Side-chain swaps in a minibinder against bacterial thioredoxin

This site on bacterial thioredoxin mixes exposed hydrophobic side chains with polar groups and open loop backbone. A binder has to cover the greasy parts while compensating any polar group it takes away from water.

Target sequence: MGALSVNSDNFDCEVLKCSKPVIVDFWASWCGPCMRLSPIIDEIADELSDKVKIVKVNTEENPSINTQYNVLSIPTLILFKNGKMIDSMIGVSSKKNISDWILSII

Starting binder, a helical design of 80 residues: GPAIEAELEAFAQRLIEQVSKVHGIPVEKLERLYREFKKKMKAESAEVVLQALRDSDDPVLKFMHFMMATIMAKRKLLNQ

All structures and binding changes here come from computation, and none has been observed experimentally. Every swap is in the binder, and each mutant is made from and compared with the working design, meaning the best so far.

1. Arginine 54 to lysine with phenylalanine 63 to leucine is predicted to be strongly deleterious. Originally, Arg54 on helix 3 grazes target Glu60, and Phe63 on helix 4 rests against target Trp30. The mutant cannot be placed reliably. Losing an aromatic partner for the tryptophan is a plausible cause, but the swaps are not separated.

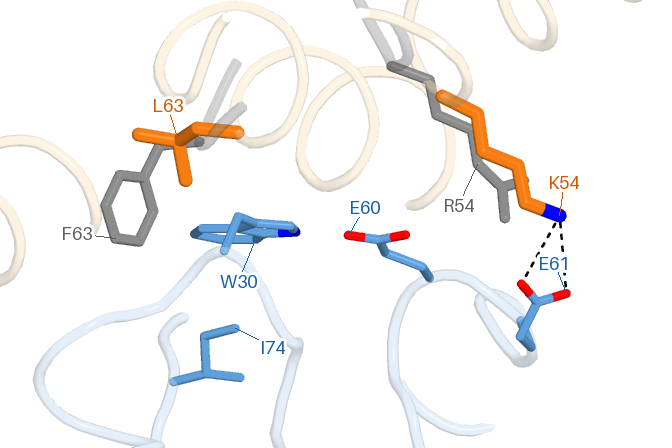
Phenylalanine 63 to leucine and arginine 54 to lysine near target Trp30 and Glu60, with old side chains gray, new ones orange and target residues blue. These views use one predicted model apiece and draw its polar contacts as dashes; the text counts only contacts that most of the models share.

2. Histidine 23 to leucine plus phenylalanine 66 to tyrosine comes out far behind in the prediction. His23 on helix 1 touches target Pro33 and hydrogen bonds to Ser73 and the Ile74 backbone. Phe66 on helix 4 nestles among target Trp30, Thr59 and the Val71 to Ile74 loop. No dependable pose emerges, perhaps because leucine cannot make those bonds, or because tyrosine brings a hydroxyl into largely nonpolar surroundings.

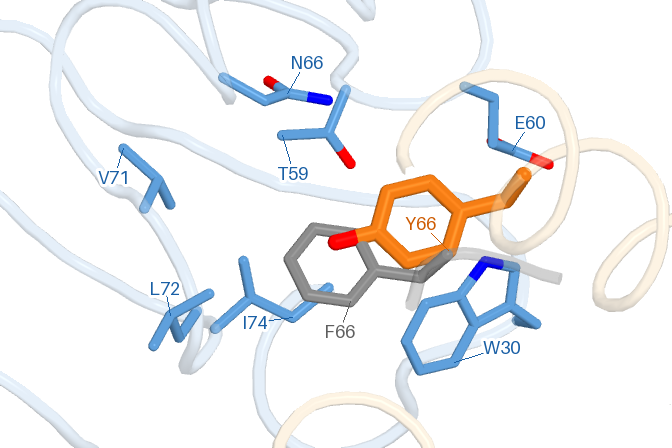
Phenylalanine 66 to tyrosine among target Trp30, Thr59, Val71 and Ile74.

3. With phenylalanine 11 to glutamate and histidine 23 to glutamate, the modelled interaction gets much weaker. Phe11 on helix 1 had covered target Leu72, while His23 bonded to the same loop. The new binding geometry is uncertain, but burying a carboxylate at either spot is probably costly.

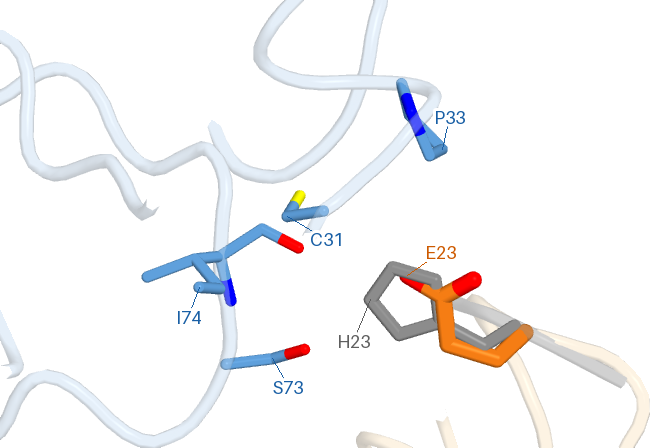
Histidine 23 to glutamate, laid onto the earlier pose, near target Pro33, Ser73 and Ile74.

4. Histidine 23 to threonine alone is computed to be highly unfavorable. The binder again has no reliable placement, and this time position 23 is responsible. Threonine can hydrogen bond, but is likely too short to reach target Ser73 and Ile74 as histidine does.

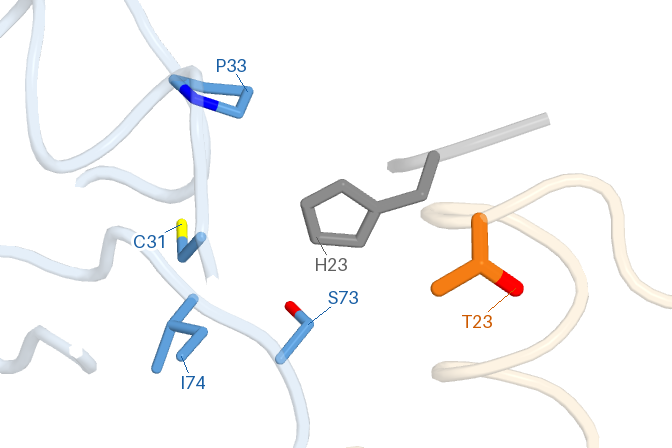
Histidine 23 to threonine beside target Pro33, Ser73 and Ile74.

5. Valine 19 to isoleucine is predicted to be beneficial. Both side chains lean from helix 1 onto target Ser73, so the extra carbon may simply fill the space better. Ile19 enters the working design.

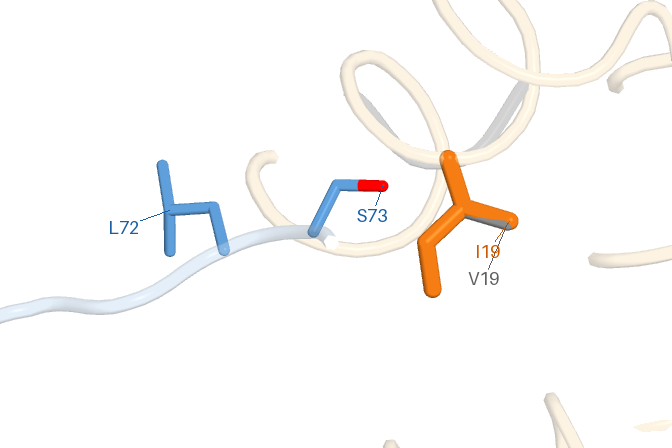
Valine 19 to isoleucine near target Leu72 and Ser73.

6. Phenylalanine 11 to histidine with lysine 74 to leucine comes out ahead in the prediction. His11 only brushes target Asn70 and Leu72, giving up the closer fit of phenylalanine against Leu72. On helix 4, Leu74 meets target Thr67 as lysine did, and may suit its methyl group better. Neither swap can be credited alone, and both are kept.

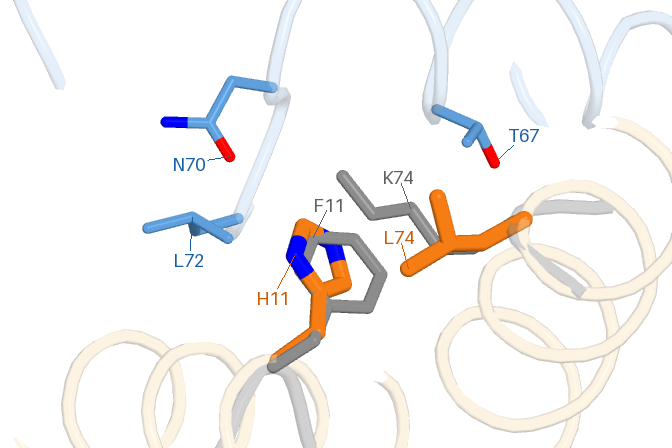
Phenylalanine 11 to histidine and lysine 74 to leucine with target Thr67, Asn70 and Leu72.

7. Histidine 65 to lysine and leucine 74 to glutamine make the modelled interaction much weaker. On helix 4, the His65 hydrogen bond to target Glu60 becomes a salt bridge. Gln74 still touches target Thr67, but binder His23 loses target Pro33. An exposed salt bridge may not repay the cost of immobilizing lysine, though the glutamine could also be responsible.

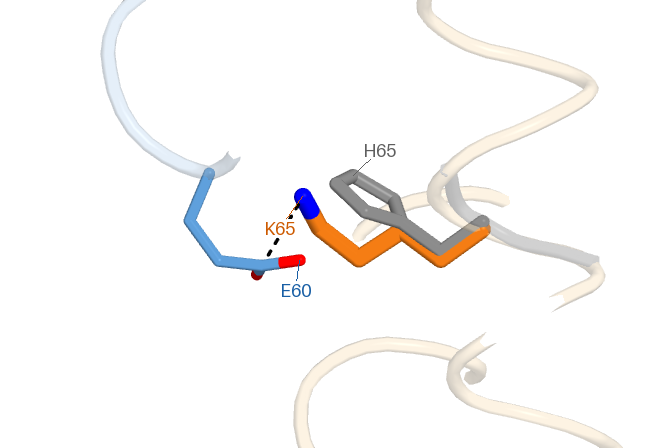
Histidine 65 to lysine opposite target Glu60.

8. Histidine 11 to arginine together with leucine 15 to methionine is computed to be favorable. Where histidine made glancing contact, Arg11 lies along target Asn70 and hydrogen bonds to it and to the Thr67 backbone. Met15 keeps the helix 1 contact with target Leu72. The new bonds may help offset one lost between binder His23 and target Ser73, although methionine could contribute too. Both swaps carry forward.

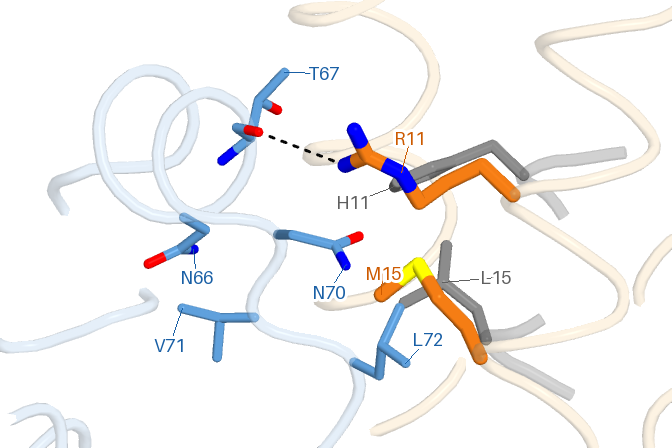
Histidine 11 to arginine and leucine 15 to methionine near target Thr67, Asn70 and Leu72.

9. Arginine 14 to glutamine is predicted to be neutral. Either residue on helix 1 lies against target Leu72, suggesting that this contact needs no positive charge. The working design retains Arg14.

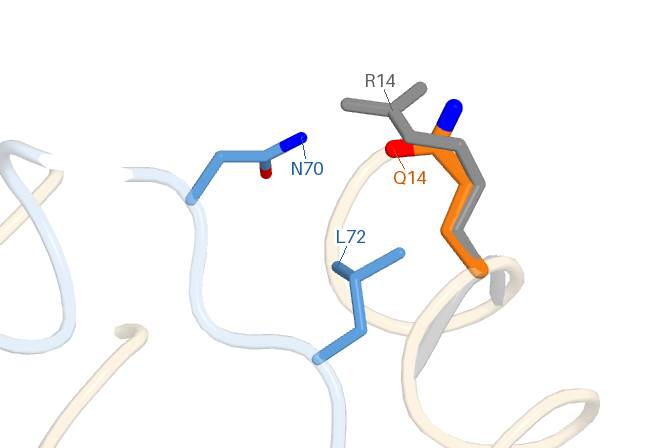
Arginine 14 to glutamine beside target Asn70 and Leu72.

10. Phenylalanine 66 to tyrosine with leucine 77 to isoleucine comes out behind in the prediction. Tyr66 gains a hydrogen bond to the target's Val71 backbone but loses contact with Leu72 and Ser73, and binder His65 loses its bond to target Glu60. Position 77 on helix 4 only skims target Thr67 either way, so disturbed packing around the ring seems the likelier cause.

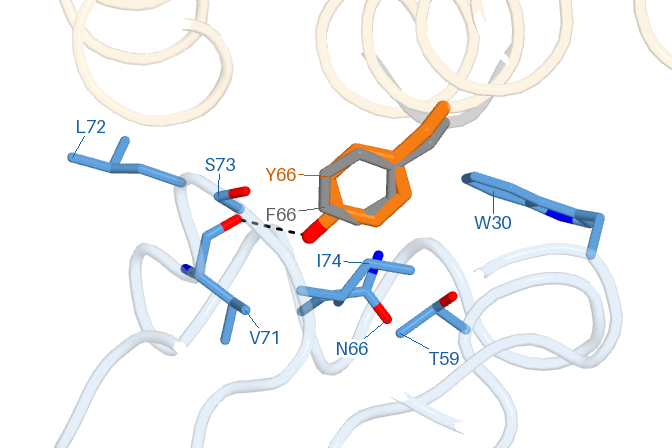
Phenylalanine 66 to tyrosine with target Trp30, Thr59 and the Val71 to Ile74 loop.

11. Phenylalanine 66 to glutamate plus alanine 73 to glycine is predicted to be severely deleterious. The binder adopts a different pose, with Glu66 forming a salt bridge to target Arg36. Ala73 on helix 4 had sat against target Pro63, whereas Gly73 just grazes target Trp30. Removing the ring probably unseats the interface, and glycine may also loosen the helix.

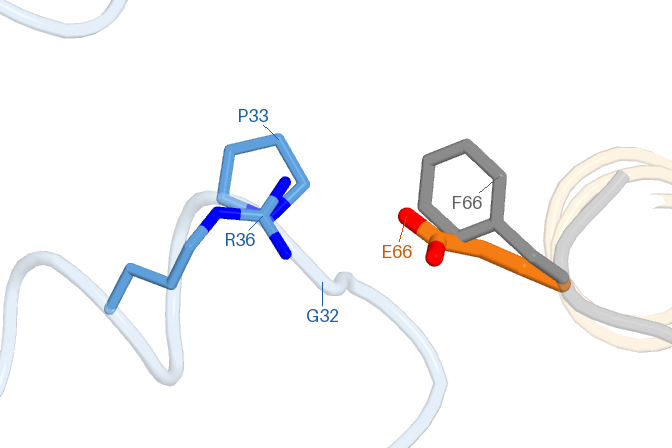
Phenylalanine 66 to glutamate, with the old binder laid onto the new pose, near target Pro33 and Arg36.

12. With methionine 15 to valine, the modelled interaction gets weaker. Valine still touches target Leu72, but binder Phe66 loses target Ile74. A short, branched side chain here may change how the neighboring helix settles.

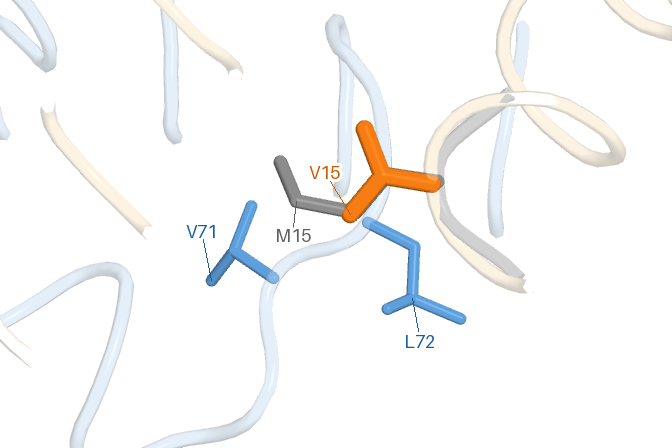
Methionine 15 to valine beside target Val71 and Leu72.

13. Arginine 14 to isoleucine with alanine 73 to asparagine is computed to be very unfavorable. Ile14 stays on target Leu72, while Asn73 meets target Thr67 instead of Pro63. Binder Arg11 loses its bond to the target's Thr67 backbone and its packing against Asn70, and binder His65 no longer bonds to target Glu60. The larger residue at 73 may crowd the interface, though its effect is not isolated.

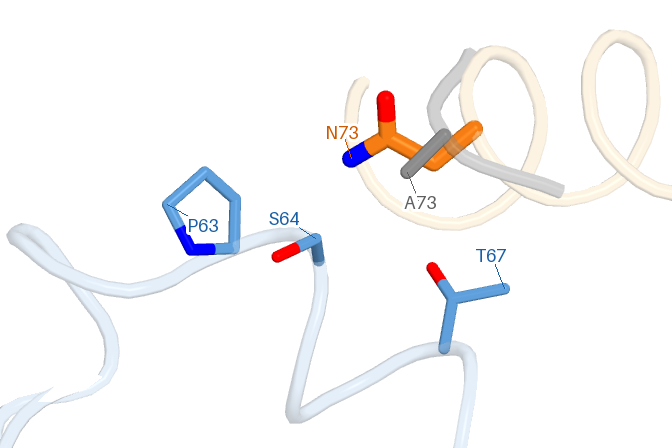
Alanine 73 to asparagine near target Pro63, Ser64 and Thr67.

14. The mutant combining arginine 11 to asparagine and leucine 77 to glutamine falls behind in the prediction. Asn11 makes only faint contact with target Asn70 and Leu72, apparently lacking the reach for arginine's hydrogen bonds. Gln77 remains peripheral, near target Thr67 and Gln68, and binder Thr70 loses its packing against target Thr67.

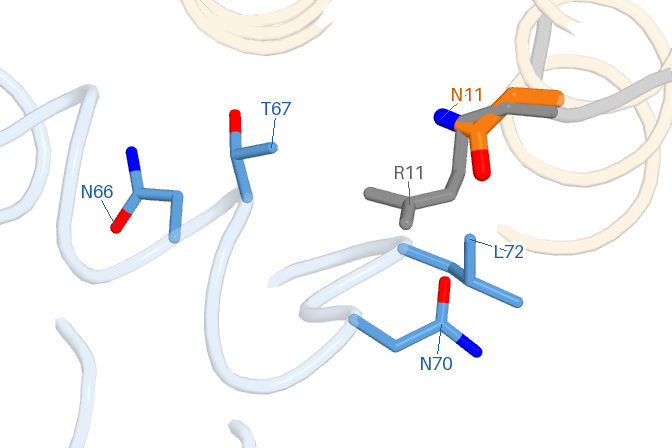
Arginine 11 to asparagine with target Thr67, Asn70 and Leu72.

15. Arginine 11 to serine and arginine 14 to aspartate leave the modelled interaction far weaker. Ser11 has no lasting contact with the target, while Asp14 still meets target Leu72. Losing the Arg11 bonds and putting an acid beside a leucine could both matter.

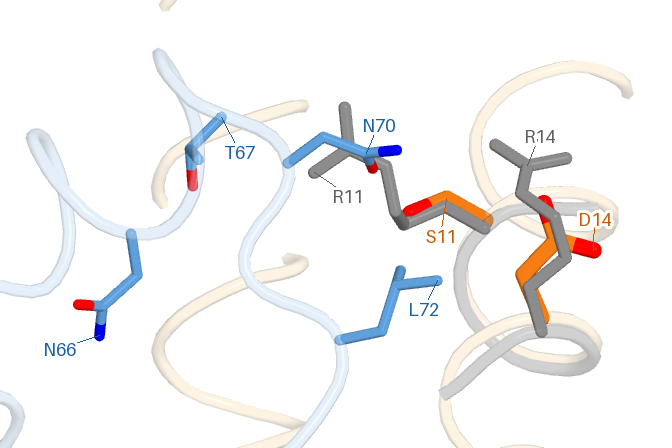
Arginine 11 to serine and arginine 14 to aspartate near target Thr67, Asn70 and Leu72.

16. Alanine 73 to serine comes out about level in the prediction. Serine preserves the contact with target Pro63 and adds a hydrogen bond to Thr67, which may only repay the cost of shedding water. Ala73 stays.

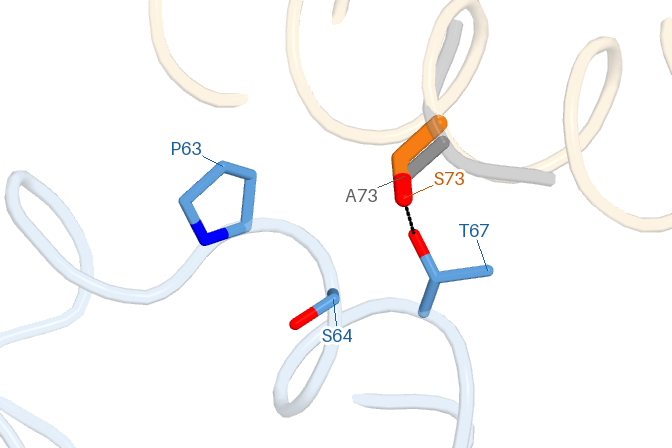
Alanine 73 to serine beside target Pro63, Ser64 and Thr67.

17. Histidine 23 to tyrosine with leucine 74 to phenylalanine is predicted to be strongly deleterious. Tyr23 keeps the contact with target Pro33 and the bond to the Ile74 backbone, and Phe74 still meets target Thr67. Binder Arg11 and Gln18 even gain interactions, so the contacts do not explain this result.

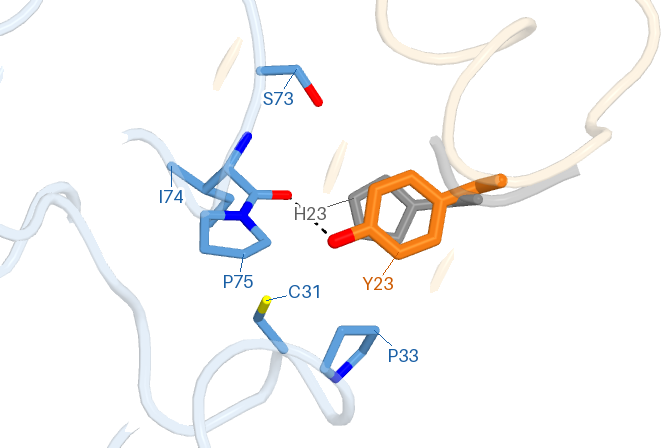
Histidine 23 to tyrosine near target Pro33, Ser73 and Ile74.

The best design overall is mutant 8, which is predicted to bind much better than the start and has a confidently modelled interface. Its net swaps are phenylalanine 11 to arginine, leucine 15 to methionine, valine 19 to isoleucine and lysine 74 to leucine.

Final sequence: GPAIEAELEARAQRMIEQISKVHGIPVEKLERLYREFKKKMKAESAEVVLQALRDSDDPVLKFMHFMMATIMALRKLLNQ

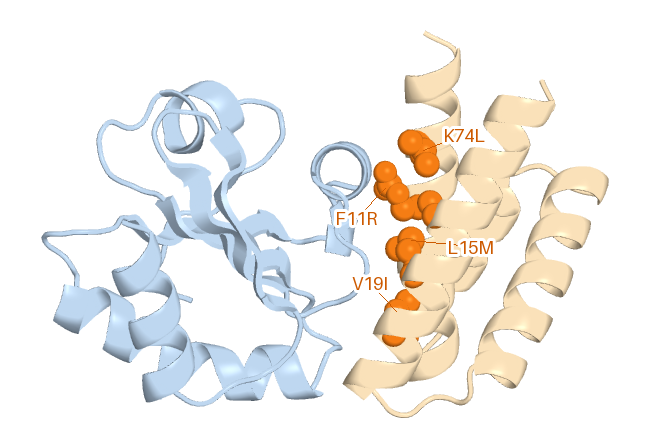
The final complex, with the target pale blue, the binder pale orange and side chains that differ from the start as orange spheres.

For this target, the predictions favor a hydrophobic center. Binder Phe66 sits between target Trp30 and the Val71 to Ile74 loop, with binder Lys62 and Phe63 also covering the tryptophan. On helix 1, Met15 against target Leu72 and Ile19 against target Ser73 each fare better than valine.

Around that center, they favor polar side chains that reach their partners: His23 for the target's Ile74 backbone and, on evidence from paired swaps only, Arg11 for target Thr67 and Asn70 and His65 for target Glu60. A small residue at binder position 73 and leucine at 74 appear to suit target Pro63 and Thr67, while binder position 14 accepts arginine or glutamine.

The predictions argue against replacing binder His23 or Phe66, shortening Arg11, or introducing acids along the target's Leu72 loop. They also give little reason to chase an extra hydrogen bond or salt bridge at the expense of existing packing.